Biochemist: The target is a MerR family transcriptional regulator from Actinomycetes: MVDGHMQIGEVAERCGLSLRTIRYYEEVGLVAPSARSQGGFRLYTEADLRRLTVIKRMKPLGLQLEEMRELLELLSREPTELTARERERLRDFQGKADEQCDRLRTRLRTAEEFADTLHDRLSG

The starting nanobody, numbered sequentially along its chain, is: QLQLQESGPGLVKPSETLSLTCTVSGGSILIKNYSWGWIRQPPGKGLEWIGDIDYSESTLYNPSLENRVTISVDTSKNQFSLKLSSVTAADTAVYYCARISDESSSFTEADVRGQGTLVTVSS

Computed backbone of the complex, before any changes:
């Protein structure tokens, strides 16, 4: 990292996204590099890395691109800066996240039950 | 050697869901640094990237199609699939499944591509 900027390779390594995924987010206007070097290389800041990390964490919600853009914008501001309507919108996203957590918990329980079955079969 | 083969109905009625499966042989679908995707070519037009899915089940979709497309994997069968809902005649195309390198220069550049299957949307 030079002058608080990172090239796409370092960003990909640090946030755990592929180069292709990061380029996709630029193409669709969700997160763009903060600058370009004289050689044309994409340059990202720590703030850009934080935005990419948030996007990675919201992926399990299955949001459409415009919903991802909306949620990312809402999360970029302090809670006290949001209107009542915007806070209600965050509650909508919270509901989607809770539903996804419930689905994952159910799948986890099923997998654990089967793993216990296999463990019991090998105990003996 | 890696081979990809599309399968599914060649004729789909308007407003219904187009469903295709890609069977991967000669290699594992769980390989890092690649995505598994769908690309189509409408008659007389260029290639259009539909979307892809990687080993961690993270998806990327063409924004023009994202509200109608679902791509998924079945690791037990070494397959991945496409569902495109609410089809119209504009969705008539040759559909290709593909392995796409994370280092590809464009969204339609495939490392390995299937032979393609024509899907016609017609009454």
């Amino acid at each position: 990292m030079v002058d608080g900027h990172m090239q796409i390779g370092e960003v990909a390594e640090r946030c755990g996204l592929s180069l292709r995924t990061i380029r996709y987010y630029e193409e669709v206007g969700l997160v763009a590099p903060s600058a370009r070097s004289q050689g044309g290389f994409r340059l990202y800041t720590e703030a850009d890395l934080r935005r990419l990390t948030v996007i990675k964490r919201m992926k399990p919600l299955g949001l459409q691109l415009e919903e991802m853009r909306e949620l990312l914008e809402l999360l970029s501001r302090e809670p006290t800066e949001l209107t009542a309507r915007e806070r209600e919108r965050l509650r909508d996203f919270q509901g989607k996240a809770d539903e996804q957590c419930d689905r994952l918990r159910t799948r986890l329980r099923t997998a654990e039950e089967f793993a216990d079955t296999l463990h019991d079969r090998l105990s003996g | 050697q890696l081979q990809l083969q599309e399968s599914g109905p060649g004729l789909v009625k308007p407003s219904e869901t187009l469903s295709l499966t890609c069977t991967v042989s000669g290699g594992s679908i769980l390989i890092k640094n690649y995505s598994w995707g769908w690309i189509r070519q409408p008659p007389g037009k260029g290639l259009e990237w539909i979307g892809d899915i990687d080993y961690s089940e993270s998806t990327l979709y063409n924004p023009s199609l994202e509200n109608r497309v679902t791509i998924s994997v079945d690791t037990s069968k070494n397959q991945f699939s496409l569902k495109l809902s609410s089809v119209t005649a504009a969705d008539t195309a040759v559909y290709y499944c593909a392995r796409i390198s994370d280092e590809s220069s464009s969204f339609t550049e495939a490392d390995v591509r299937g032979q393609g299957t024509l899907v016609t949307v017609s009454s």

Structural biologist: Every structure and outcome here comes from prediction rather than measurement.

Biochemist: What happens in the first trial, S101->V in the nanobody's CDR3?

Structural biologist: The prediction is essentially unchanged, so serine stays. S101 only grazes target R20, and valine finds no stable contact. Neighbouring binder D102 gains hydrogen bonds to the backbone of target L19 and R20, without any net benefit.

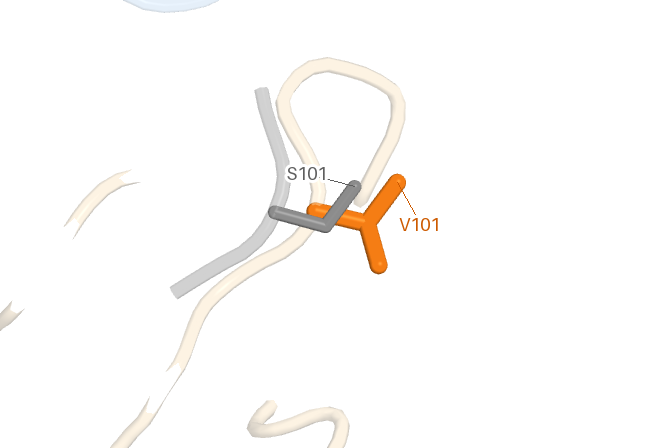
S101->V, with the old side chain gray and the new one orange; target residues, blue in close-ups, are too distant to appear here. Dashes in these pictures mark polar contacts in a single prediction; the text follows the consensus of the predictions, so the two can differ.

Biochemist: And S104->W, in the same loop?

Structural biologist: It comes out behind in the prediction. S104 hydrogen-bonds to target R20, whereas the tryptophan variant cannot be placed reliably. A bulky ring may not suit this small polar site.

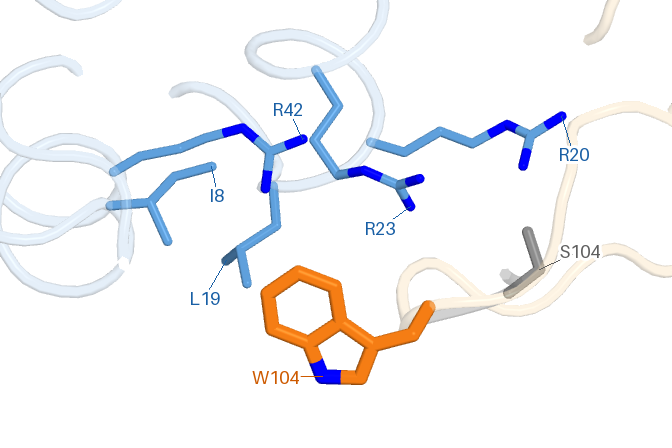
S104->W beside target L19, R20 and R23.

Biochemist: What about L60->F in CDR2?

Structural biologist: The modelled interaction gets weaker. Leucine rests against target T21 and Y24, and with phenylalanine the binding arrangement becomes uncertain. Both are hydrophobic, so size or shape probably matters.

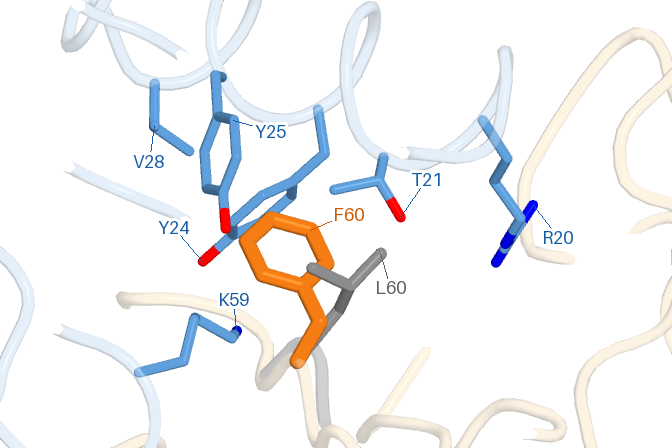
L60->F, overlaid on the earlier pose, near target T21 and Y24.

Biochemist: How does S106->P in CDR3 fare?

Structural biologist: It falls behind the starting design in the prediction. Serine only brushes target R20, yet the proline variant has no dependable pose. Proline restricts the backbone and removes its amide hydrogen, which might disturb the loop.

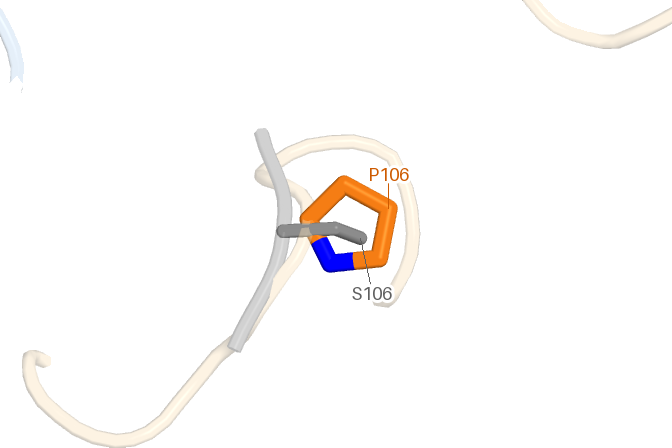
S106->P, overlaid on the earlier pose, with no target residue near enough to show.

Biochemist: Suppose S35->N in CDR1 comes together with F107->W in CDR3?

Structural biologist: The pair comes out ahead in the prediction, giving the best design so far. N35 packs against target R20, which serine hardly reached. W107 keeps phenylalanine's contacts with target R20 and Y24, but not E27. Binder L60 also gains R20, while I100 and S104 lose their contacts with it and D102 leaves target S18. The larger side chains may enclose the arginine better, though neither mutation can be credited alone.

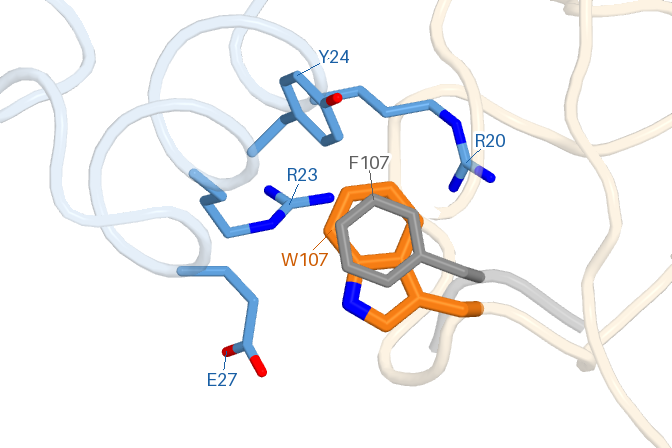
F107->W among target R20, R23, Y24 and E27.

Biochemist: With those two in place, what does S58->T in CDR2 do?

Structural biologist: The prediction stays about level, and the mutation is not kept. Threonine hydrogen-bonds to target K59, which serine scarcely touched, and binder D102 gains contact with target L19. An extra hydrogen bond may merely replace one to water.

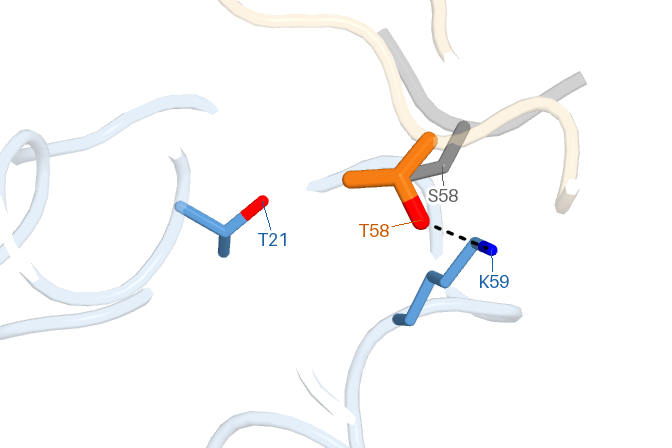
S58->T near target T21 and K59.

Biochemist: What about N35->D?

Structural biologist: The modelled interaction gets much weaker. N35 lies against target R20, but the aspartate variant has no trustworthy placement. An acid near arginine sounds attractive; however, binder D52 already pairs with R20, and a second negative charge nearby may be costly.

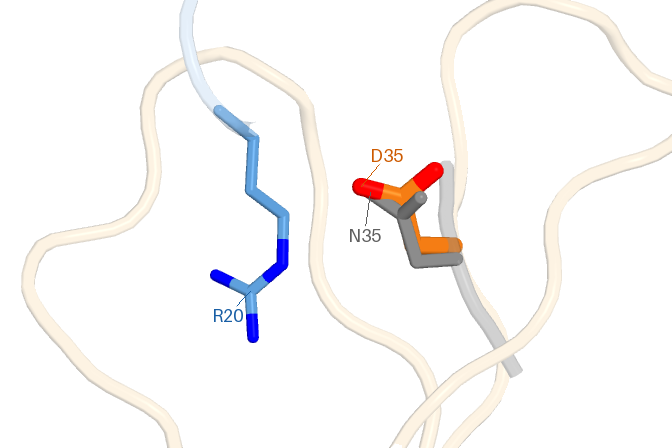
N35->D, overlaid on the earlier pose, beside target R20.

Biochemist: And N35->D combined with W107->R?

Structural biologist: This lands far behind in the prediction. N35 and W107 both contact target R20, and W107 also meets target Y24; their replacements' contacts cannot be read reliably. R107 could repel R20, but N35->D alone already causes a large drop, so the arginine's share is unclear.

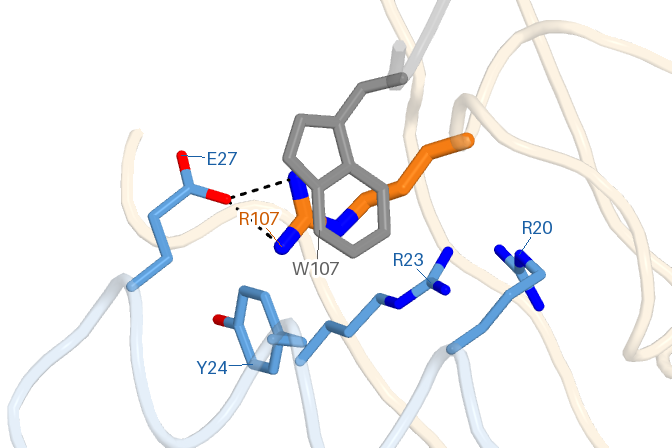
W107->R among target R20, R23, Y24 and E27.

Biochemist: What comes of L60->D with Y61->L in CDR2?

Structural biologist: A much weaker modelled interaction. Originally L60 packs against target T21, Y24 and R20, and Y61 hydrogen-bonds to Y24 through its backbone. The variant settles into no convincing pose. Burying a charge in leucine's place is a plausible cause, although this trial does not separate the mutations.

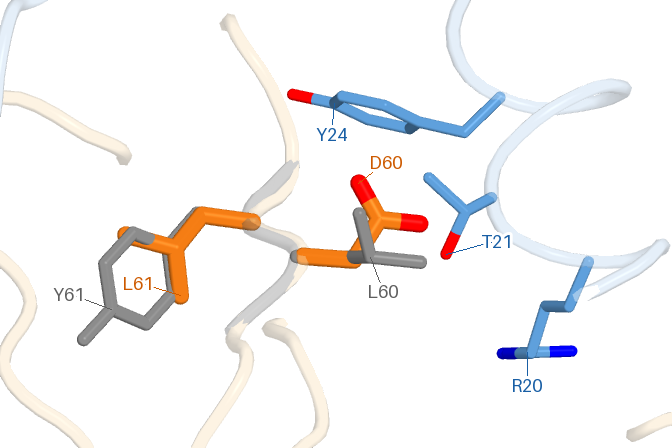
L60->D and Y61->L, overlaid on the earlier pose, near target R20, T21 and Y24.

Biochemist: How about D52->E, also in CDR2?

Structural biologist: The modelled interaction gets stronger, making this the best design so far. Glutamate keeps the salt bridge to target R20 and adds packing against it, probably thanks to its extra methylene. Binder I100 regains R20 and D102 engages target L19, while binder N35 loses its packing with R20.

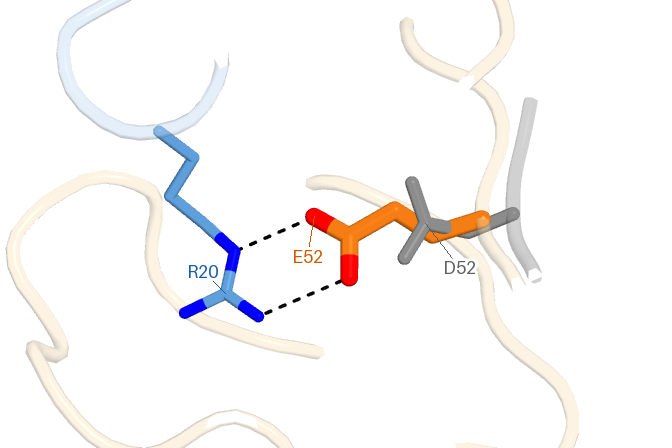
D52->E beside target R20.

Biochemist: What if N35->S and E52->D are then made together?

Structural biologist: The design comes out far behind in the prediction. D52 still forms the salt bridge with target R20 but lacks glutamate's packing, and binder D102 loses its hold on target L19 and the R20 backbone. Either residue at binder position 35 only skims R20. This fits the previous trial's preference for glutamate, though N35 may contribute too.

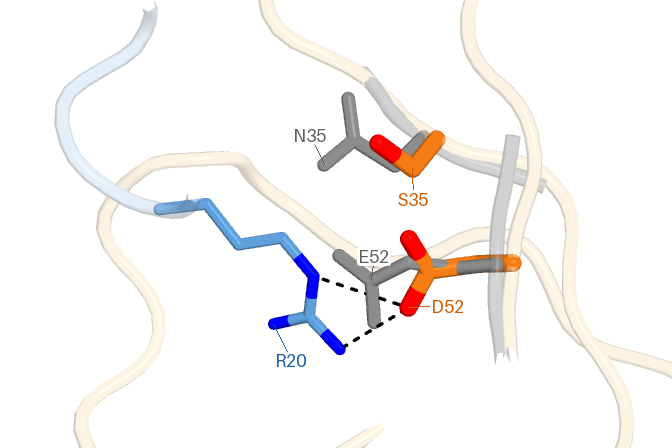
E52->D and N35->S beside target R20.

Biochemist: What does S58->T do in the design carrying E52?

Structural biologist: This time it comes out ahead in the prediction and joins the best design so far. Here serine hydrogen-bonds to target K59, whereas threonine, with its added methyl group, packs against target T21. Binder D54 gains packing and hydrogen bonds with target S18, although E52 loses its packing against R20. The value of this mutation apparently depends on its surroundings.

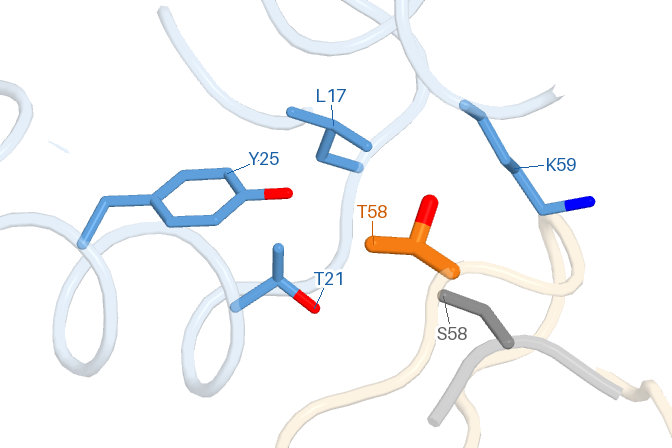
S58->T among target L17, T21, Y25 and K59.

Biochemist: And D102->N in CDR3?

Structural biologist: The modelled interaction weakens sharply. Aspartate sits against target S18 and L19 and hydrogen-bonds to the backbone of L19 and R20. Asparagine makes only a backbone hydrogen bond to target R23. L19 and R20 begin a helix, where exposed amide hydrogens generally favor a negative charge, which may explain why the neutral analogue falls short.

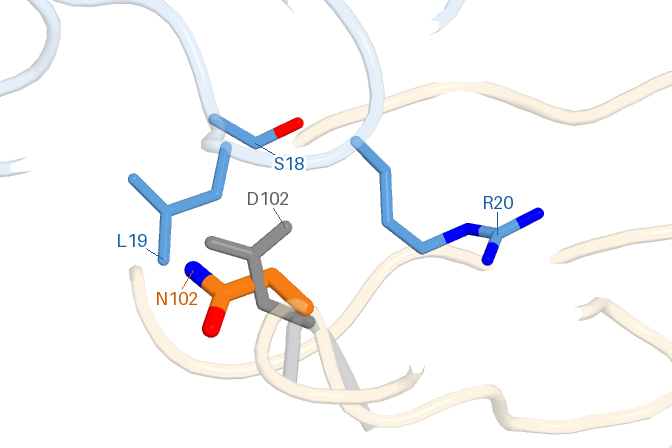
D102->N near target S18, L19 and R20.

Biochemist: What is the effect of S104->R?

Structural biologist: The prediction hardly moves, so serine remains. Both residues hydrogen-bond to target R20 and R23 through their own backbone, and binder N35 regains packing with R20. Backbone contacts may explain the tolerance for flexible arginine, but tryptophan's earlier setback suggests limits.

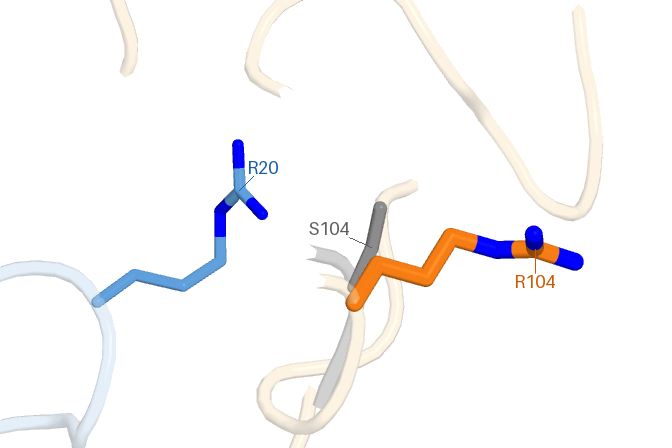
S104->R beside target R20.

Biochemist: How does D54->N in CDR2 turn out?

Structural biologist: It drops far behind in the prediction. Aspartate hydrogen-bonds to target S18 and T21, including the S18 backbone, while asparagine holds no lasting contact. Binder Y55 also loses target L17 and S18, and the backbone hydrogen bond to target K59 shifts from binder E57 to T59. The carboxylate probably anchors this loop near the same helix start.

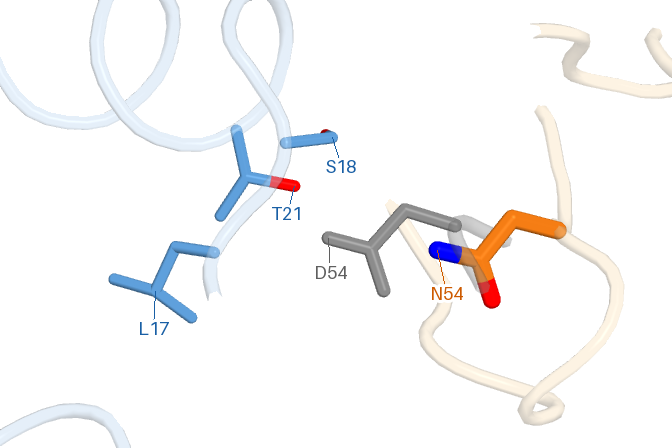
D54->N near target L17, S18 and T21.

Biochemist: Which design is best overall?

Structural biologist: The one carrying S35->N, D52->E, S58->T and F107->W, which is far ahead of the start in the prediction and has a confidently modelled interface: QLQLQESGPGLVKPSETLSLTCTVSGGSILIKNYNWGWIRQPPGKGLEWIGEIDYSETTLYNPSLENRVTISVDTSKNQFSLKLSSVTAADTAVYYCARISDESSSWTEADVRGQGTLVTVSS

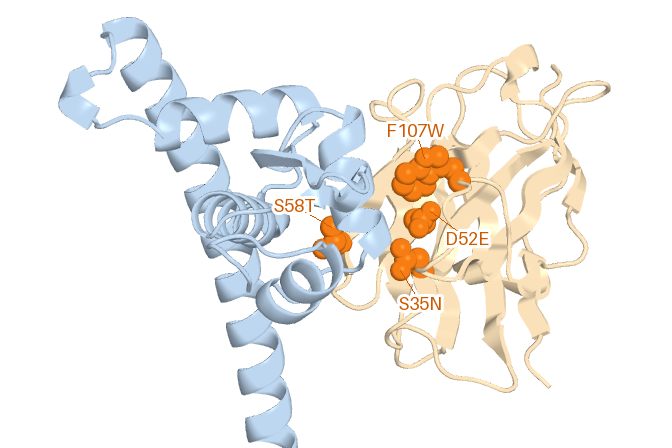
The final complex, with the target pale blue, the binder pale orange and side chains that differ from the start as orange spheres.

Biochemist: So what does this target want from a binder?

Structural biologist: The predictions favor surrounding target R20, with glutamate at binder position 52 for the salt bridge and I100 and W107 for packing. W107 also meets target Y24 and hydrogen-bonds to E27, though its gain came jointly with binder N35, which ends up hydrogen-bonded to target S18.

Around target S18 to T21, they favor aspartates at binder positions 54 and 102, plus threonine at 58 once E52 is present. Target Y24 is met by binder L60, W49 and the Y61 backbone. Further out, binder K32 pairs with target E13, and binder E66 contacts target Q64 and L65, though neither was varied.

The predictions argue against replacing binder D54 or D102 with asparagine, adding an acid at 35, or putting phenylalanine at 60, tryptophan at 104 or proline at 106. Charges at 60 and 107 also look unfavorable, but appear only alongside other mutations. Overall, they favor precisely placed acids supported by snug hydrophobic packing.